# Side-chain replacements in a nanobody against peptidylprolyl isomerase

Target, a Flavobacterium peptidylprolyl isomerase: MSHFFWNKAKINLDLIPQTINPLKMKRILAIFVLFFAFGLSSYAQERNENFVTLAKKDSKDVVTLLQLGDKEEIDFFNLFYYKYDEQSKTSSDERKKVIANVITKKLEASLTAENFDKLKRNTALFERVIN

Starting nanobody, numbered sequentially along the chain: QVQLQESGGGLVQAGGSLRLSCAASGTTISLHTTGWYRQAPGKEREFVAAITVFDSTKYADSVKGRFTISRDNAKNTVYLQMNSLKPEDTAVYYCAVQVRLGGFGGYYTYWGQGTQVTVSS

Structure prediction before any mutation:
Amino acid sequence: MSHFFWNKAKINLDLIPQTINPLKMKRILAIFVLFFAFGLSSYAQERNENFVTLAKKDSKDVVTLLQLGDKEEIDFFNLFYYKYDEQSKTSSDERKKVIANVITKKLEASLTAENFDKLKRNTALFERVIN
Amino acid sequence: QVQLQESGGGLVQAGGSLRLSCAASGTTISLHTTGWYRQAPGKEREFVAAITVFDSTKYADSVKGRFTISRDNAKNTVYLQMNSLKPEDTAVYYCAVQVRLGGFGGYYTYWGQGTQVTVSS
């Protein structure tokens, strides 16, 4: 991206007293709106991509440890994505503990007792995927 | 292969009740957002109710207080309890499950084939 695009945004604006021109006003407003819309869209897209990346790794590591298949990998990916999404909506330590408990119970209900116990014994992985 | 089968529709008089069921296979529904939509003749499909992975529920304004969504994880089944039914509730009701497949484009929605609910005056 050439710096020239921002040089127009730099803005061949006259900083000297100027009559407000309706066409200039529309261009200024359009640039401002595009800038905010682009910035907000990029931020939201980056957050979603981060949750996808983290949840995919969590799910892959769980199904690899437990020797599970594609169905479980997709199911756990969705569960862990929701975990990250719910966590992003709060700063409360109490709410985050509730989320961790829900994730724990969903894992327990979705796995055999043997597999859930095996997951819990891998303390580093278990603590990562529930928190 | 995700498959959804609705049941429990039928003909009922106004003020009556029905319970819809949606049995799922190929996915564990308690790990996904699931819900109900409906479509009356000549209208677009509209949201009715949803239950999230974290058991939060949402309802369309037109059904709040009359409809309750719930889930039975052991049966891999989602329900819609419909009370105080009105002729305006007449529609085909569809079960829906939102599944993220690992891409960055959001989720795919799986639909059931629908069950007819008819509420007579």

Every structure and outcome here is a computed prediction, not a laboratory measurement.

## Variant 1

Problem: Binder Tyr107 has no steady target contact. Is predicted binding impaired by changing tyrosine 107 to phenylalanine?

Solution: Yes, impaired, so the starting nanobody remains the working design. The pose shifts, but phenylalanine finds no steady partner either, and the contacts leave the loss unexplained.

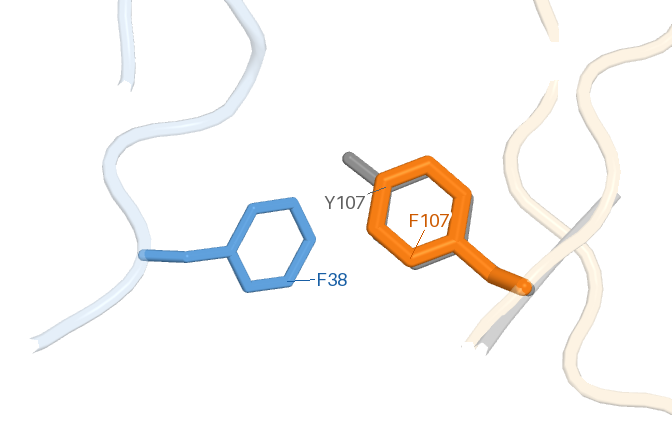
Tyrosine 107 to phenylalanine near target Phe38, with the old side chain gray, the new orange and target residues blue. Here and below, any dashes link polar atoms that lie close in one sampled model; only those that persist from model to model count as bonds in the text.

## Variant 2

Problem: In the binder's CDR3 loop, Gln98 grazes target Asn78 and Tyr82, and Phe104 rests against target Glu49. Say whether changing glutamine 98 to lysine and phenylalanine 104 to histidine hurts or helps predicted binding.

Solution: It helps, and both replacements enter the working design. Lys98 only brushes Asn78 and His104 has no steady contact, so the gain has no evident explanation.

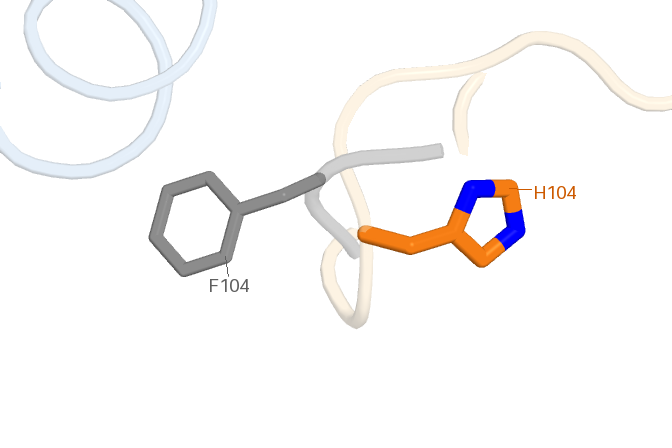
Phenylalanine 104 to histidine, with no target residue close enough to draw.

## Variant 3

Problem: Binder Leu31, in CDR1, nestles among target Asp75, Phe76, Leu79 and Lys106. Is predicted binding gained or reduced with leucine 31 to serine?

Solution: Greatly reduced. Of those partners, serine keeps only Asp75. It is probably too small and polar for this largely hydrophobic patch.

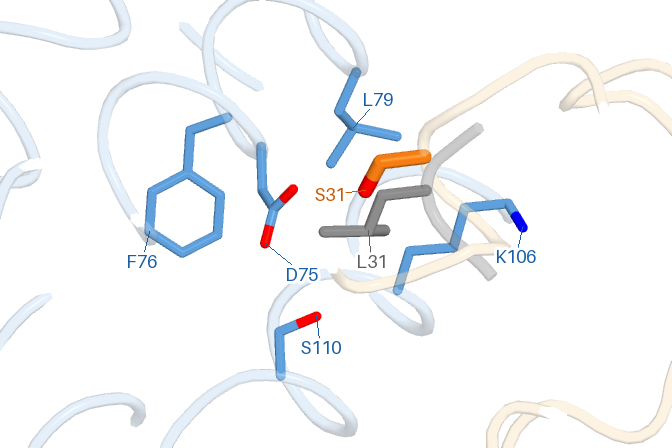
Leucine 31 to serine, with target Asp75, Phe76, Leu79 and Lys106.

## Variant 4

Problem: Binder Ser30 hydrogen-bonds through its backbone to target Lys106, and binder Gly105 skims target Asn48. If serine 30 to glycine and glycine 105 to proline were the only differences from the working design, would predicted binding remain the same?

Solution: No, it would decrease sharply. Gly30 keeps the bond and Pro105 grazes target Arg47. Altered loop flexibility at either position may be responsible.

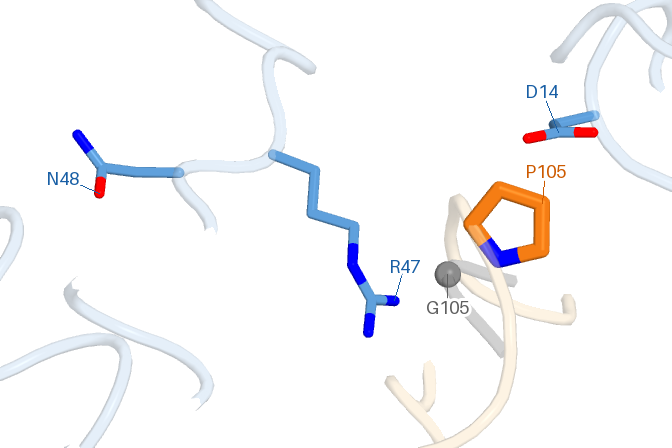
Glycine 105 to proline, with target Asp14, Arg47 and Asn48.

## Variant 5

Problem: Binder His32 hydrogen-bonds to target Asp75 and Asn78. Binder Arg100 lies against target Phe77 and Tyr81, its backbone bonding to Asn78. Does changing histidine 32 to arginine and arginine 100 to serine give a stronger or weaker predicted binder?

Solution: Far weaker. No reliable pose emerges, so new contacts cannot be read, and neither replacement can be singled out.

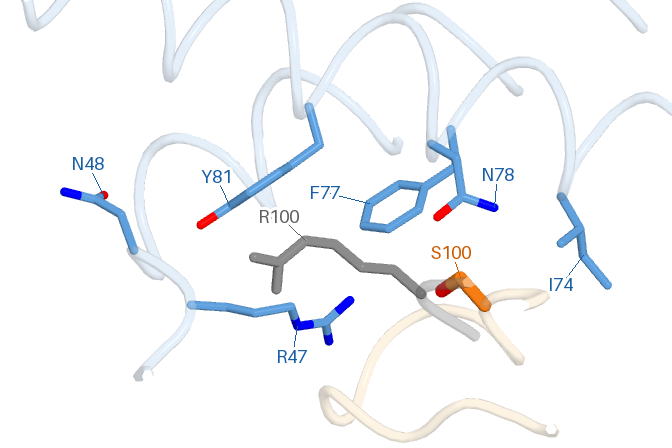
Arginine 100 to serine, with target Phe77, Asn78 and Tyr81.

## Variant 6

Problem: Binder Thr33 lightly touches target Tyr82. What is the net effect on predicted binding of changing threonine 33 to alanine?

Solution: A net loss. Alanine settles against Tyr82, and the shifted pose adds contacts, including a salt bridge from binder Arg100 to target Glu46. These gains do not explain the result.

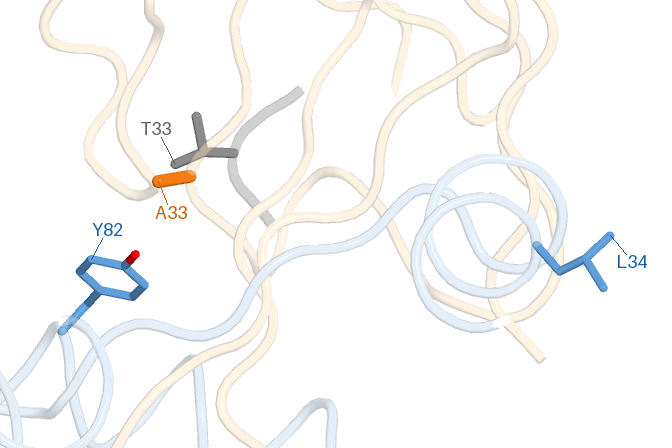
Threonine 33 to alanine, with target Leu34 and Tyr82.

## Variant 7

Problem: Binder Thr28 hydrogen-bonds to target Lys71 and Asp75, while binder Lys58 has no steady partner. Is predicted binding impaired by threonine 28 to aspartate with lysine 58 to methionine?

Solution: Yes, severely. Asp28 keeps a backbone bond to Asp75 but trades threonine's side-chain bonds for one to target Ser110. Met58 remains unengaged. Charge repulsion from Asp75 may contribute.

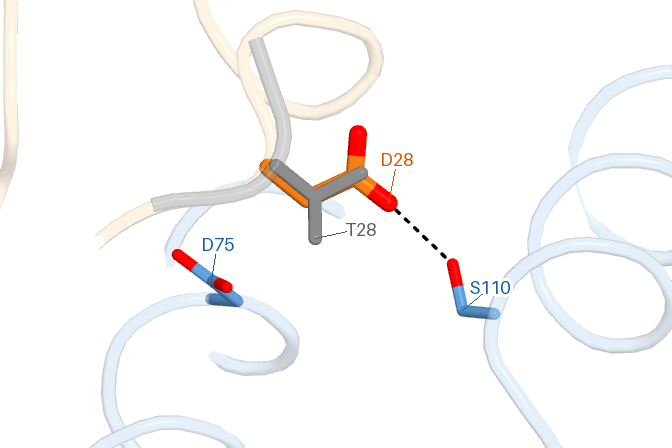
Threonine 28 to aspartate, with target Asp75 and Ser110.

## Variant 8

Problem: The working design still has Thr28 bonded to target Lys71 and Asp75. Is predicted binding gained or reduced with threonine 28 to glutamate?

Solution: Greatly reduced. Glutamate keeps the backbone bond and leans on target Ser110, but the side-chain bonds vanish again. A short, neutral hydroxyl side chain seems to suit Asp75 better than a carboxylate.

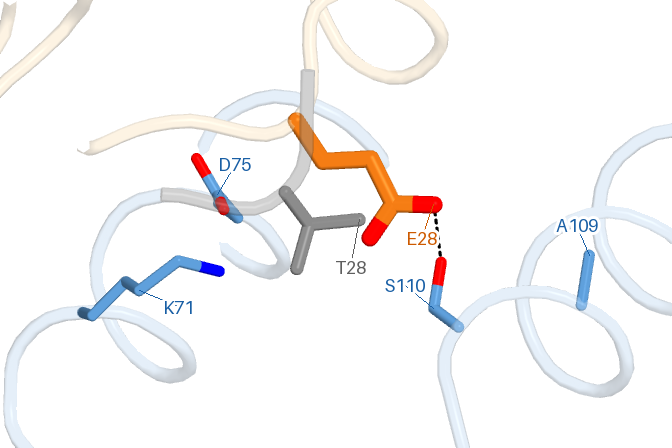
Threonine 28 to glutamate, with target Lys71, Asp75 and Ser110.

## Variant 9

Problem: Binder Val53 contacts target Tyr82 and Lys106, and the binder's Gly102 backbone bonds to target Lys56. If only valine 53 to leucine and glycine 102 to serine were introduced, would predicted binding remain the same?

Solution: No, it would fall steeply. Leu53 meets target Leu79 and Tyr82 and retains a backbone bond to Lys106. Ser102 exchanges Lys56 for target Phe77. Either the added bulk or the lost bond could matter.

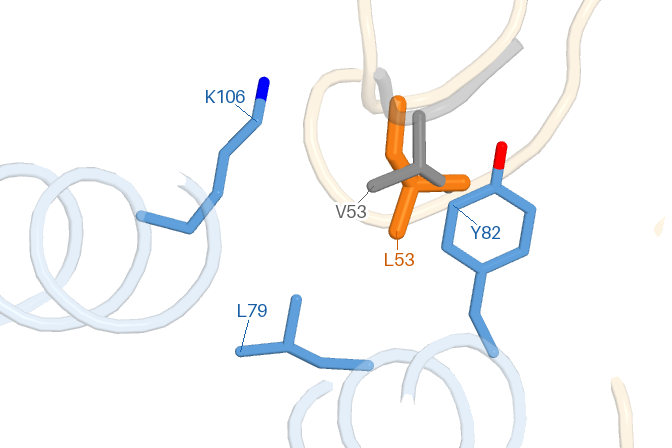
Valine 53 to leucine, with target Leu79, Tyr82 and Lys106.

## Variant 10

Problem: Binder Thr33 grazes target Tyr82, and binder His104 lacks a steady contact. What is the net effect on predicted binding of threonine 33 to isoleucine with histidine 104 to tyrosine?

Solution: A net gain, and both are carried forward. Ile33 presses against Tyr82, while Tyr104 lies against target Glu49 and Val52 and hydrogen-bonds to Thr53. Fuller packing at either site may explain it.

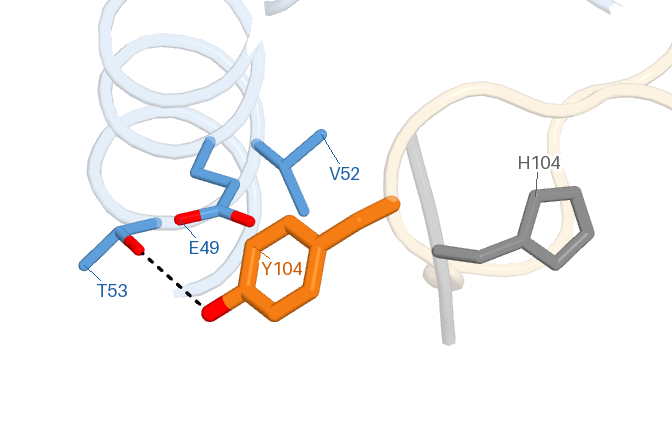
Histidine 104 to tyrosine, with target Glu49, Val52 and Thr53.

## Variant 11

Problem: Binder Phe54, in CDR2, sits among target Tyr82, Lys83, Glu86, Ile99, Val102 and Ile103. Is the phenylalanine 54 to tyrosine variant a stronger or weaker predicted binder than the working design?

Solution: Much weaker. Tyrosine loses Lys83 and Ile103, suggesting that this largely hydrophobic pocket accommodates the added hydroxyl poorly.

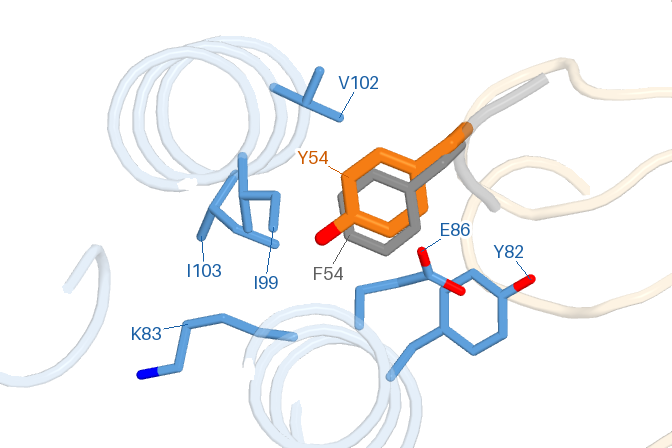
Phenylalanine 54 to tyrosine, with target Tyr82, Lys83, Glu86, Ile99, Val102 and Ile103.

## Variant 12

Problem: Binder Leu31 touches target Asp75, Phe76, Leu79 and Lys106, and binder Ile33 touches target Tyr82. What is the net effect on predicted binding of leucine 31 to isoleucine with isoleucine 33 to threonine?

Solution: A large net loss. Ile31 misses Phe76 and Thr33 scarcely reaches Tyr82, although binder Tyr107 now engages that residue. Looser packing at one or both positions is the likely cause.

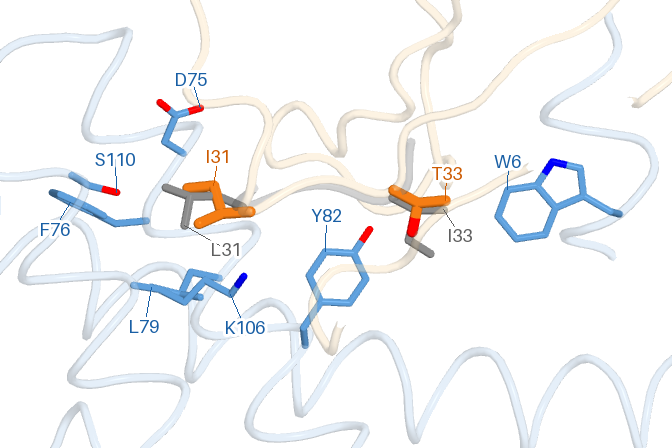
Leucine 31 to isoleucine and isoleucine 33 to threonine, with target Phe76, Leu79 and Tyr82.

## Variant 13

Problem: The backbones of binder Ser30 and Arg100 bond to target Lys106 and Asn78 respectively, and Arg100 contacts target Phe77 and Tyr81. Is predicted binding impaired by serine 30 to glycine with arginine 100 to threonine?

Solution: Yes, heavily. Both bonds survive, but Thr100 trades Tyr81 for target Arg47. The shorter side chain or glycine's flexibility could be responsible.

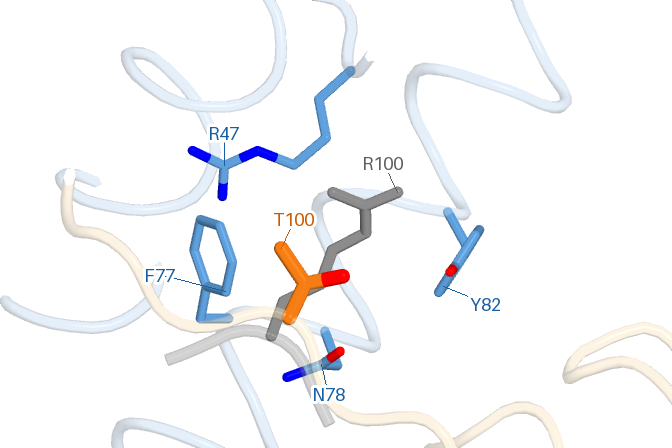
Arginine 100 to threonine, with target Arg47, Phe77, Asn78 and Tyr82.

## Variant 14

Problem: Binder Ser30 holds target Lys106 through its backbone alone. Say whether serine 30 to isoleucine hurts or helps predicted binding.

Solution: It helps, and Ile30 joins the working design. It keeps the bond and adds packing against Lys106, probably along the lysine's hydrocarbon stem, while binder Val53 loses its own. The shifted pose may also contribute: binder Asp55 forms a salt bridge with Lys106, and binder Asn73 and Arg100 hydrogen-bond to the target's Ala109 backbone and Tyr82 respectively.

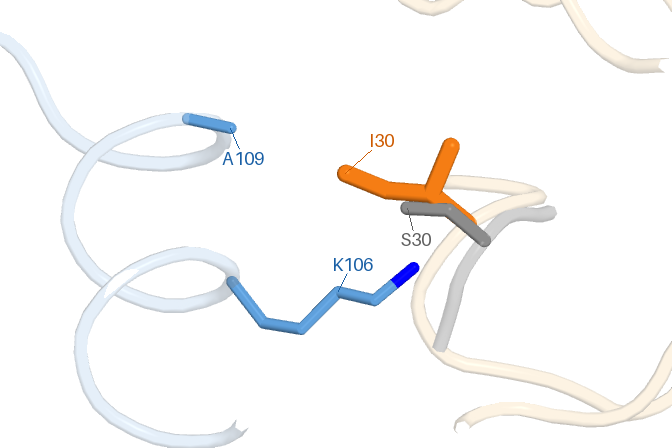
Serine 30 to isoleucine, with target Lys106 and Ala109.

## Variant 15

Problem: Binder His32 bonds to target Asp75 and Asn78, and binder Gly102 to target Lys56. Is predicted binding gained or reduced with histidine 32 to arginine and glycine 102 to aspartate?

Solution: Sharply reduced. Arg32 forms a salt bridge with Asp75 but loses Asn78, Asp102 has no steady partner, and binder Thr28 loses its backbone bond. The bridge apparently cannot repay these losses.

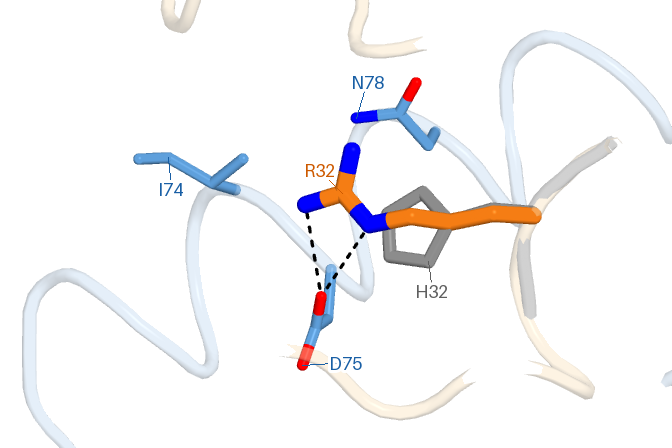
Histidine 32 to arginine, with target Ile74, Asp75 and Asn78.

## Variant 16

Problem: Binder Thr27 hydrogen-bonds to target Asp75, and binder Tyr104 contacts target Asn48, Glu49, Val52 and Thr53. If threonine 27 to proline and tyrosine 104 to aspartate were the only differences, would predicted binding remain the same?

Solution: Yes, about the same, and the working design stays unchanged. Pro27 merely brushes Asp75, while Asp104 rests against target Tyr43 and hydrogen-bonds to it. The new contacts may compensate, or the old ones may matter little.

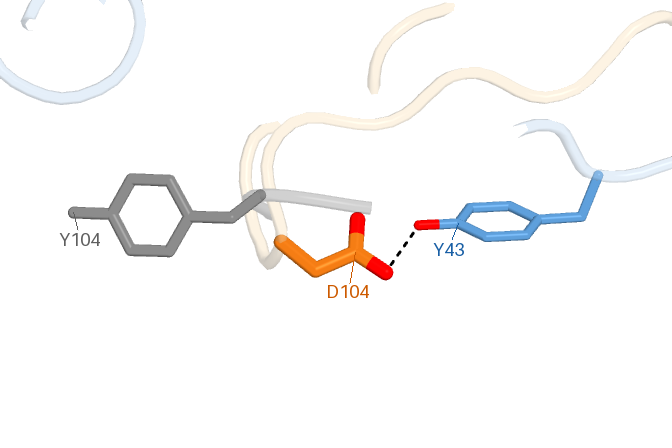
Tyrosine 104 to aspartate, with target Tyr43.

## Variant 17

Problem: Binder His32 still links target Asp75 and Asn78. Is the histidine 32 to aspartate variant a stronger or weaker predicted binder?

Solution: Far weaker. Repulsion from Asp75 is plausible, but the pose is too uncertain to show contacts.

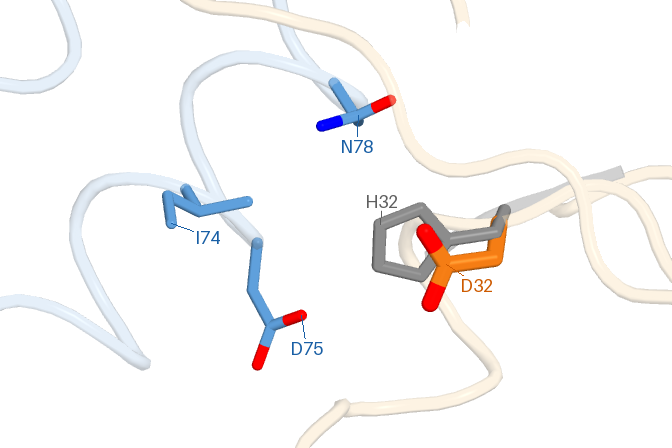
Histidine 32 to aspartate, with target Ile74, Asp75 and Asn78.

## What the predictions favor

The best design combines serine 30 to isoleucine, threonine 33 to isoleucine, glutamine 98 to lysine and phenylalanine 104 to tyrosine. It is predicted to bind far better than the start, with a confidently modelled interface.

Final sequence: QVQLQESGGGLVQAGGSLRLSCAASGTTIILHITGWYRQAPGKEREFVAAITVFDSTKYADSVKGRFTISRDNAKNTVYLQMNSLKPEDTAVYYCAVKVRLGGYGGYYTYWGQGTQVTVSS

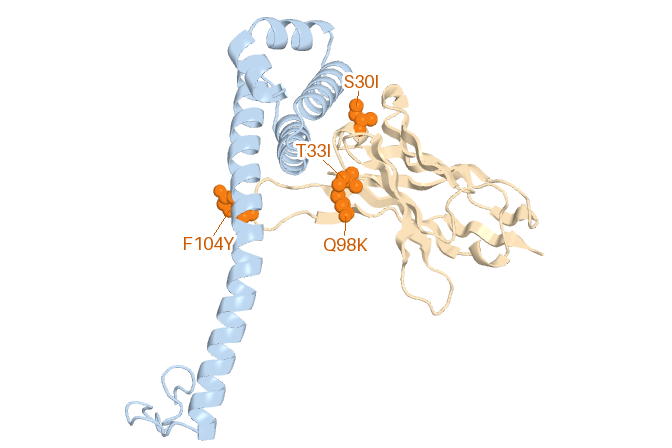
The final complex, with the target pale blue, the binder pale orange and side chains that differ from the start as orange spheres.

Around target Asp75 and Asn78, the predictions favor the hydrogen-bonding side chains of binder Thr28 and His32. Nearby they favor closely fitted hydrophobic residues: binder Leu31 against target Phe76 and Leu79, binder Ile30 against target Lys106, and binder Phe54 in the pocket lined by target Ile99, Val102 and Ile103.

Support for binder Ile33, Val53, Lys98, Arg100 and Gly102 is less direct because it comes from paired replacements, and position 104 appears tolerant. On the binder, the predictions argue against acidic residues at 28 or 32, serine at 31, alanine at 33 and an added hydroxyl at 54.